# Side-chain swaps in a minibinder against a gammaproteobacterial toxin

The target is a toxin from Gammaproteobacteria, or possibly one domain of it.

Target sequence: MSLFLISRAARGDLKNIAAYTQKTWGTEQRRSYIKELDRTFLFLAENPMSGTPCDYIISGLKKHRHESHTIFYENKDNSIFIVRVLHKSMDTESQLEKP

Starting binder sequence: MEKKIEKALKMIEEGIESDEVYLKITLLRMGKKVVKKAKKLGEDDSEKFKKLKKIIARLSKIVEENLDDDEKIIKKIMLED

Predicted complex (target, then binder):
Amino acid sequence: MSLFLISRAARGDLKNIAAYTQKTWGTEQRRSYIKELDRTFLFLAENPMSGTPCDYIISGLKKHRHESHTIFYENKDNSIFIVRVLHKSMDTESQLEKP
Amino acid sequence: MEKKIEKALKMIEEGIESDEVYLKITLLRMGKKVVKKAKKLGEDDSEKFKKLKKIIARLSKIVEENLDDDEKIIKKIMLED
């Protein structure tokens, strides 16, 4: 059974995504988007090699696009560690250098 | 079914002291799924099953105490079937 952990920064990312989607498209769209993100996290936990390597940013980092956002994660022993969930328009390198 | 109950118990016992609240949410999801399946199969009267339900209740309380209102909404969505 695969698990995922979420960094403190990514907790903030999720809160921002939830607030934005609810404000922009309403409660049902928020539910749908968050549910699909959750399913994607579980998919990545089961298939940790499926993401695109981002070693040029951080050694061992991988990325996976989910609609308007990119999930950045690292492999851990029996899990994955979600580092950030960033909107596709954001400057990836600037956002990933902050804890 | 007994093996799944025991595995779930072990995983939750190991993770309940973690500082990682989203790990705890994932464990809560796993535990609730095992409980639901055991009930569906009529295998819900063992001492290990009762222990599993008790630790799930404890884990649920700890998670609620460590989330703000916005995160409680995210947790609710993640725990939906």

All structures and outcomes here come from computational predictions of the interface, not from measurements.

## Candidate 1: I74V

Would the I74V variant outcompete the starting design, our first baseline, for the target?

Prediction: No, it would plausibly lose.

The binder's Ile74, in helix 4, rests against the target's Leu14, Lys15 and Ala18. Valine is a carbon shorter and only grazes target Leu14, Ala18 and Ile34. Isoleucine's extra reach appears to matter for filling this largely nonpolar patch.

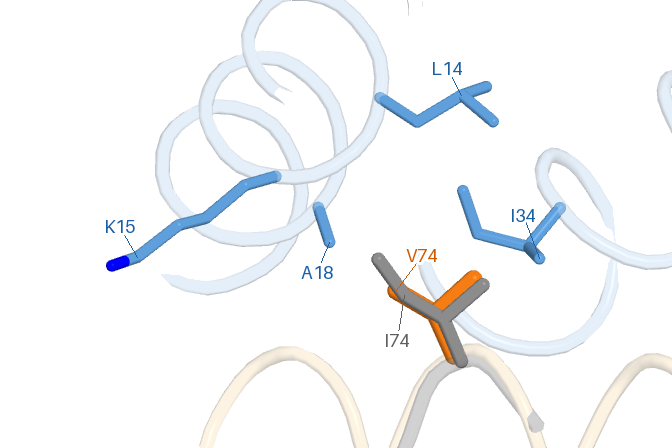
I74V beside target Leu14, Lys15, Ala18 and Ile34, with the old side chain gray, the new one orange and target residues blue. Dashes in these pictures mark polar contacts in a single prediction; some don't hold up in repeat predictions, and the text doesn't count them.

## Candidate 2: Y22D/T26W

Does Y22D/T26W tend to improve or spoil predicted binding?

Prediction: It tends to spoil it badly.

In binder helix 2, Tyr22 lies against target Ile6, Arg11 and Leu14, and Thr26 meets target Leu3. The variant cannot be placed reliably on the target. Trading a ring for a small charged group may leave a gap, and tryptophan may crowd the target's strand, but the two effects cannot be separated.

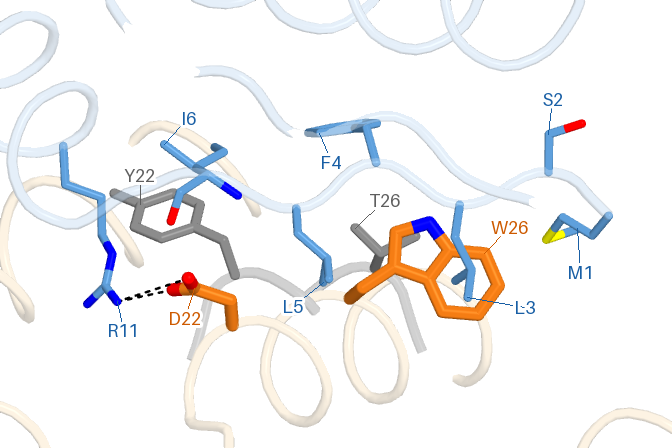
Y22D/T26W with target Met1 through Ile6 and Arg11.

## Candidate 3: R29Y

Weaker or stronger in the model: the binder with R29Y?

Prediction: Much weaker.

Arg29, in binder helix 2, forms a salt bridge with target Asp38 and leans on target Leu42, although it sits near the like charge of target Lys35. With tyrosine, no dependable binding arrangement emerges. The salt bridge and flexible stem probably outweigh any repulsion.

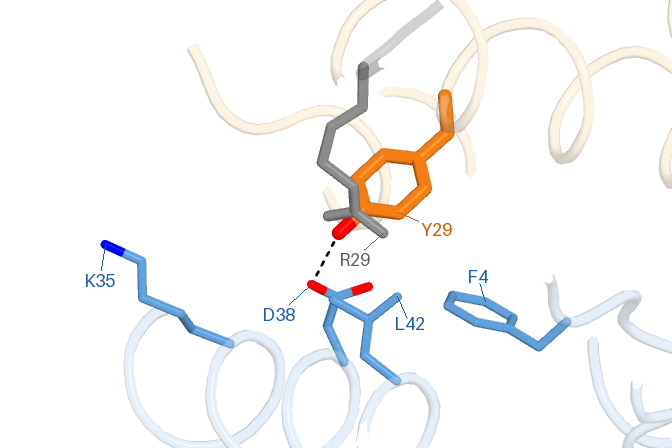
R29Y with target Phe4, Lys35, Asp38 and Leu42.

## Candidate 4: L23F

Is L23F harmful or helpful to the complex?

Prediction: Helpful.

Leu23, in binder helix 2, touches target Leu3. Phenylalanine keeps that contact and also reaches Leu5 on the same target strand, so the gain plausibly comes from covering more nonpolar surface. Elsewhere, binder Ile77 gains a backbone hydrogen bond to target Lys35. L23F is carried forward as the new baseline.

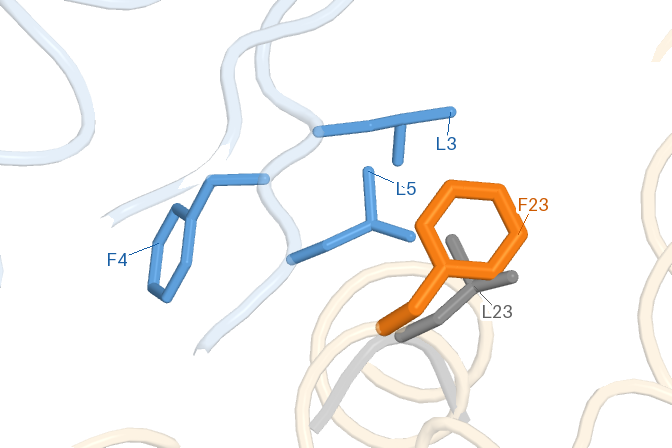
L23F with target Leu3, Phe4 and Leu5.

## Candidate 5: V21N/R29M

Would the V21N/R29M variant outcompete the baseline?

Prediction: No, it would plausibly lose by a wide margin.

Both swaps fall in binder helix 2, where Val21 contacts target Arg11 and Arg29 pairs with target Asp38. The variant's placement is uncertain. Methionine is flexible but uncharged, so losing the salt bridge could explain both this result and R29Y, though the polar asparagine may also contribute.

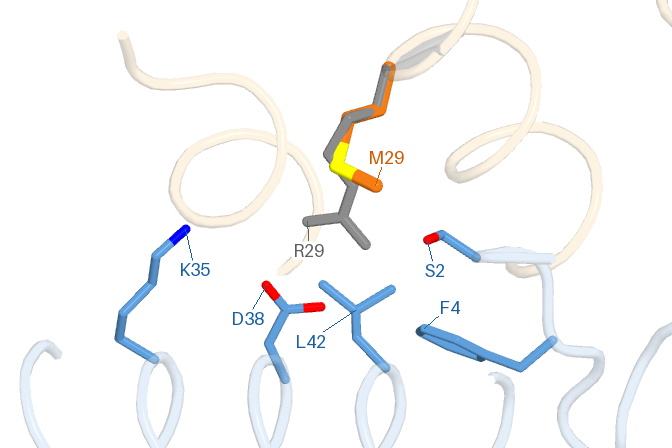
R29M, with the variant overlaid on the earlier design's pose, near target Ser2, Phe4, Lys35, Asp38 and Leu42.

## Candidate 6: Y22M/I74Y

Is Y22M/I74Y expected to improve or spoil binding?

Prediction: It is expected to spoil it severely.

In the baseline, binder Tyr22 meets target Ile6 and Arg11, while binder Ile74 fits against target Leu14, Lys15 and Ala18. The variant yields no trustworthy complex. Position 22 may need its ring, tyrosine may be too bulky at 74, or both.

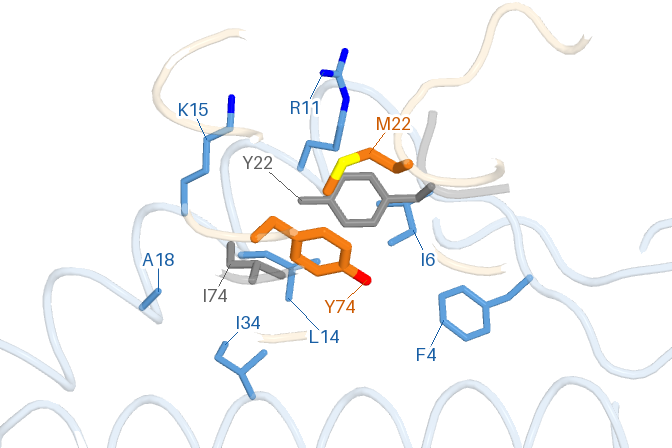
Y22M/I74Y with target Phe4, Ile6, Arg11, Leu14, Lys15, Ala18 and Ile34.

## Candidate 7: R58K

Weaker or stronger, as computed: the binder with R58K?

Prediction: Neither.

Position 58, in binder helix 3, has no lasting contact with the target as arginine or lysine. The swap also preserves the positive charge, so little change is unsurprising. The baseline stays as it is.

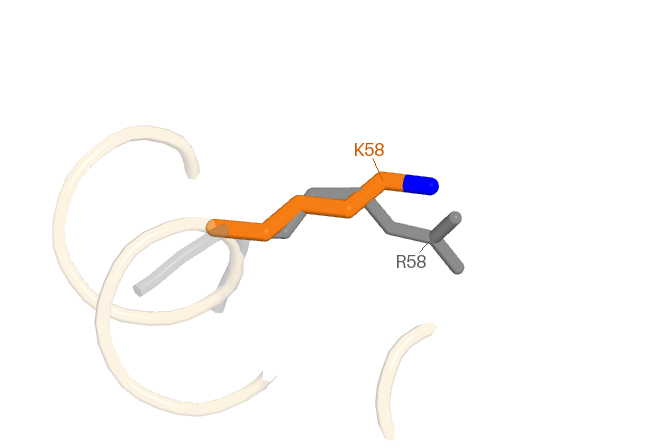
R58K, with no target residue near enough to draw.

## Candidate 8: N66E

Is N66E harmful or helpful to the complex?

Prediction: Neither; it is roughly neutral.

Asn66, in binder helix 3, only brushes target Arg11, and glutamate does the same. Opposite charges can form a salt bridge when distance and orientation suit them, but none appears here. The swap is not kept.

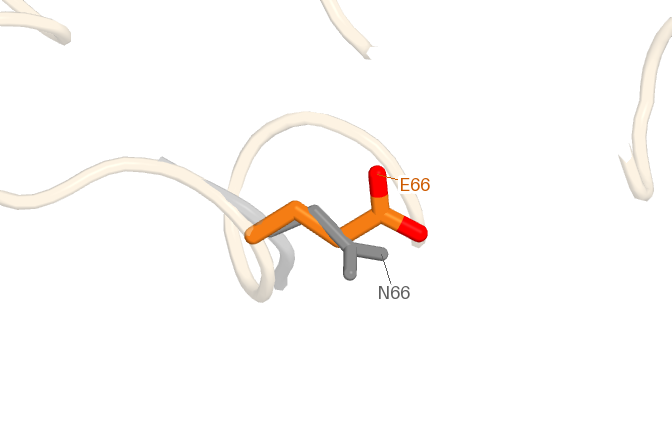
N66E, with no target residue close enough to be shown.

## Candidate 9: Y22F

Would the Y22F variant beat the baseline in competition for the target?

Prediction: Plausibly not; they look evenly matched.

Phenylalanine at binder position 22 sits against target Ile6 and Arg11, just as tyrosine does. This suggests that the ring does the work and the hydroxyl adds little. The baseline retains Tyr22.

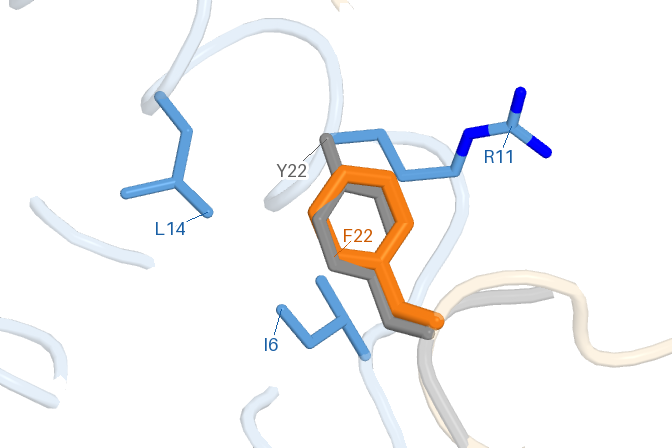
Y22F with target Ile6, Arg11 and Leu14.

## Candidate 10: T26S/E71V

Does T26S/E71V tend to improve or spoil modelled binding?

Prediction: It tends to spoil it greatly.

Binder Thr26 contacts target Leu3 and Phe4. Glu71, in binder helix 4, forms a salt bridge with target Arg11 and lies along target Lys15. The variant has no reliable docked position. Serine gives up a methyl group and valine gives up the charge, and either loss could be responsible.

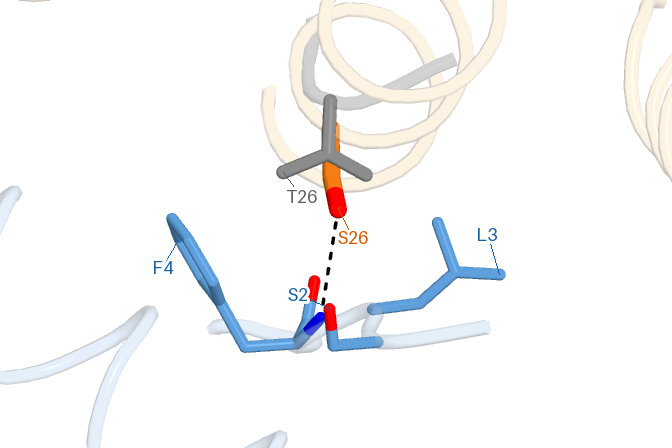
T26S with target Ser2, Leu3 and Phe4.

## Candidate 11: D70F/M78I

Weaker or stronger in the model: the binder with D70F/M78I?

Prediction: Much weaker.

In binder helix 4, Asp70 hardly reaches target Lys15, whereas phenylalanine spreads over target Arg11, Leu14, Lys15 and Ala18. Replacing binder Met78 with isoleucine preserves contact with target Asp38 but loses target Phe4 and a backbone hydrogen bond to target Lys35.

Other contacts shift too. Binder Tyr22 trades target Arg11 for Phe4 and Leu14, and binder Glu20 and Thr26 leave target Leu5 and Leu3, respectively. The pair seems to gain local packing at the expense of the overall fit.

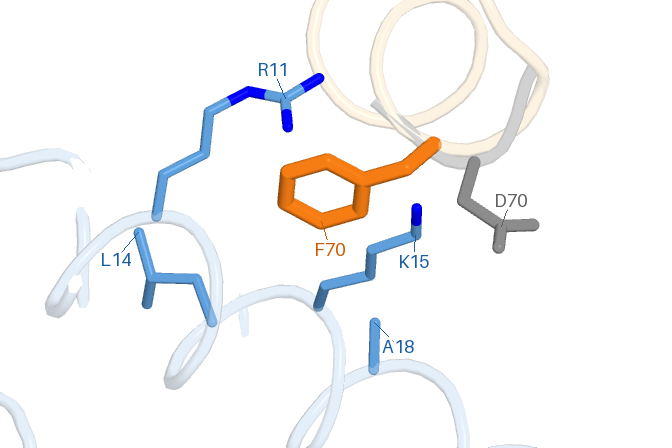
D70F with target Arg11, Leu14, Lys15 and Ala18.

## Candidate 12: V21I/E80D

Is V21I/E80D harmful or helpful to the complex?

Prediction: Harmful.

Binder position 21 touches target Arg11 with either side chain. In the binder's closing loop, Asp80 keeps glutamate's salt bridge to target Arg31 and backbone hydrogen bond to target Lys35, but no longer nestles against that arginine.

Binder Ile73 and Met78 also lose target Arg30 and Phe4, respectively, while binder Tyr22 gains target Phe4 and Leu14. These mixed changes do not clearly explain the decline or single out either swap.

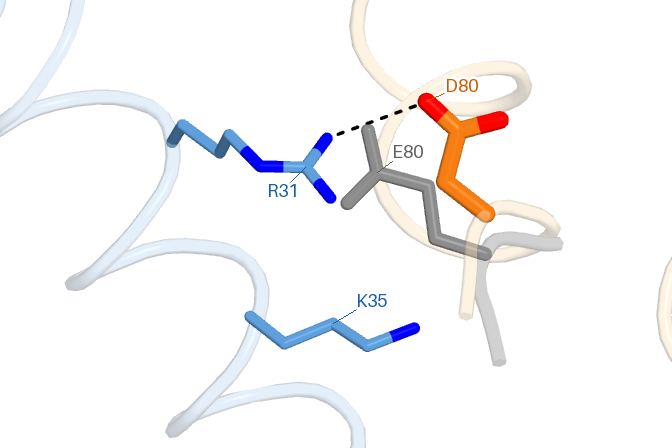
E80D with target Arg31 and Lys35.

## Candidate 13: I77Y/E80Y

Would the I77Y/E80Y variant outcompete the baseline?

Prediction: No, it would plausibly fall far behind.

Ile77, in binder helix 4, tucks among target Arg31, Ile34 and Lys35, and binder Glu80 pairs with that same arginine. With both tyrosines, the model cannot settle on a complex. A ring may not fit at 77, and the charge at 80 is gone; either could matter.

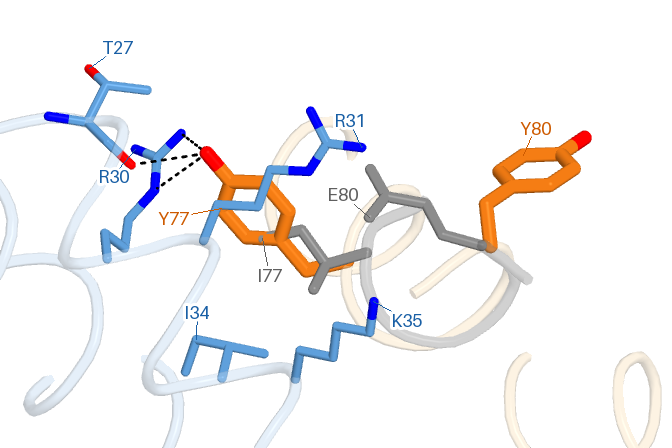
I77Y/E80Y with target Thr27, Arg30, Arg31, Ile34 and Lys35.

## Candidate 14: I73E/I74Q

Is I73E/I74Q expected to improve or spoil binding?

Prediction: It is expected to spoil it badly.

In binder helix 4, Ile73 rests on target Arg30, and Ile74 on target Leu14, Lys15 and Ala18. Both polar replacements merely skim the surface, and the glutamate forms no salt bridge with target Arg30 or Arg31. Binder Met78 loses its backbone hydrogen bond to target Lys35, although binder Asp70 gains one to target Arg30. Looser nonpolar packing is a likely cause, consistent with I74V.

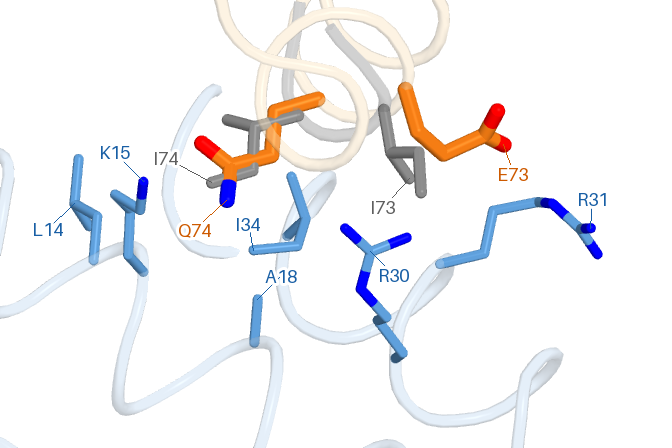
I73E/I74Q with target Leu14, Lys15, Ala18, Arg30, Arg31 and Ile34.

## Candidate 15: T26I/M78N

Weaker or stronger, as computed: the binder with T26I/M78N?

Prediction: Far weaker.

Binder Thr26 meets target Leu3 and Phe4, while binder Met78 meets target Phe4 and Asp38. The variant's position is too uncertain to assign contacts. Isoleucine may be too large at 26, or asparagine too short and polar at 78.

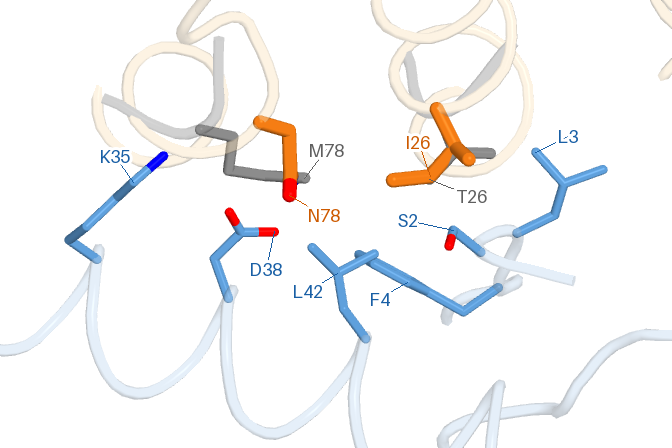
T26I/M78N, overlaid on the earlier design's pose, with target Ser2, Leu3, Phe4, Lys35, Asp38 and Leu42.

## Candidate 16: E20N/R58K

Is E20N/R58K harmful or helpful to the complex?

Prediction: Helpful.

Glu20, in the loop before binder helix 2, touches target Leu5. Asparagine keeps that contact and adds a hydrogen bond to the backbone of target Ile6. Its amide can both donate and accept, which suits an exposed strand edge. Binder Phe23 also gains a backbone-to-backbone hydrogen bond with target Phe4, and binder Tyr22 and Asp70 settle against target Leu14 and Lys15, respectively. Binder Ile73 and Met78 lose their respective contacts with target Arg30 and Phe4.

Binder position 58 still makes no lasting contact, and R58K alone is neutral, so E20N probably accounts for the gain. Both swaps join the baseline.

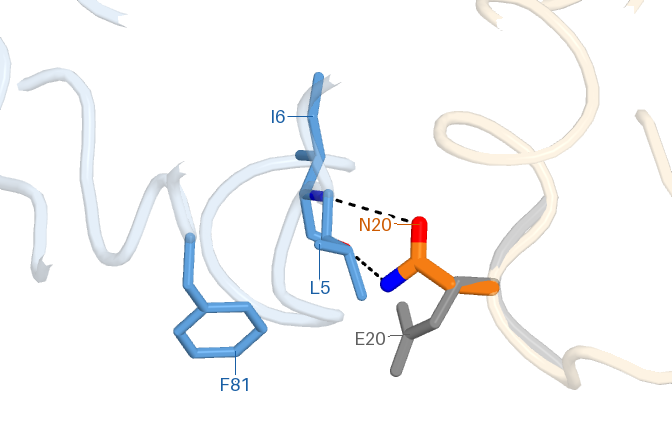
E20N with target Leu5, Ile6 and Phe81.

## Candidate 17: K7L

Would the K7L variant outcompete the baseline?

Prediction: Plausibly not; the two look about equal.

Lys7, in binder helix 1, touches target Met1. Leucine makes no consistent contact, and binder Met11 also parts from target Met1. Contacts with this end of the target seem to count for little. The swap is not kept.

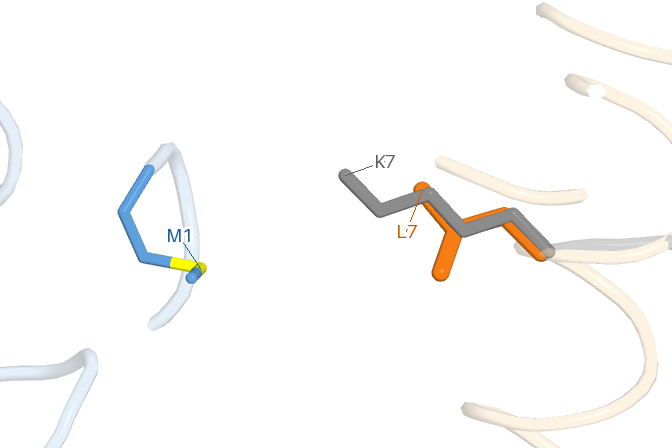
K7L with target Met1.

## The resulting design: E20N/L23F/R58K

The best design overall carries E20N/L23F/R58K. It is predicted to bind far better than the starting design, and its interface is modelled with confidence.

Final binder sequence: MEKKIEKALKMIEEGIESDNVYFKITLLRMGKKVVKKAKKLGEDDSEKFKKLKKIIAKLSKIVEENLDDDEKIIKKIMLED

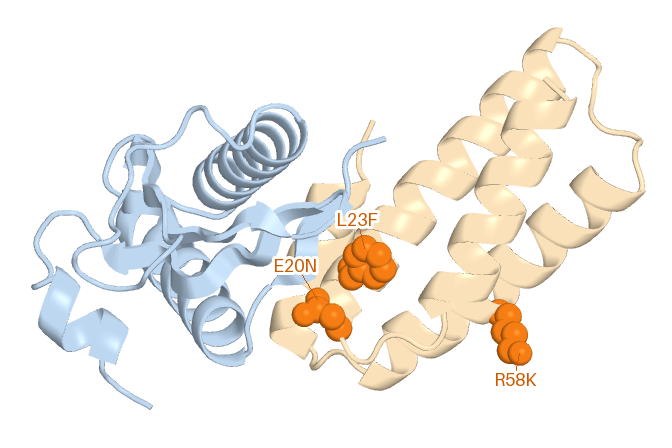
The whole final complex, with the target pale blue, the binder pale orange and the side chains changed by E20N/L23F/R58K as orange spheres.

## What this target wants from a binder

Along the target strand from Leu3 to Ile6, the predictions favor nonpolar cover combined with hydrogen bonds to the backbone. On the binder, that means phenylalanine at 23, asparagine at 20 and an aromatic ring, either tyrosine or phenylalanine, at 22.

Against the target's helices, they favor isoleucine at binder position 74 and arginine at 29, facing target Asp38. They also support keeping binder Thr26, Ile77 and Met78 for packing, and binder Glu71 and Glu80 for salt bridges to target Arg11 and Arg31, although that evidence comes only from paired swaps. Binder Asp68 pairs with target Lys15 but is untested.

The predictions argue against shortening the binder's Ile74, making its nonpolar contacts polar, removing its salt-bridging charges or adding large rings where side chains already fit. The swaps tried at peripheral binder positions 7, 58 and 66 make little difference on their own.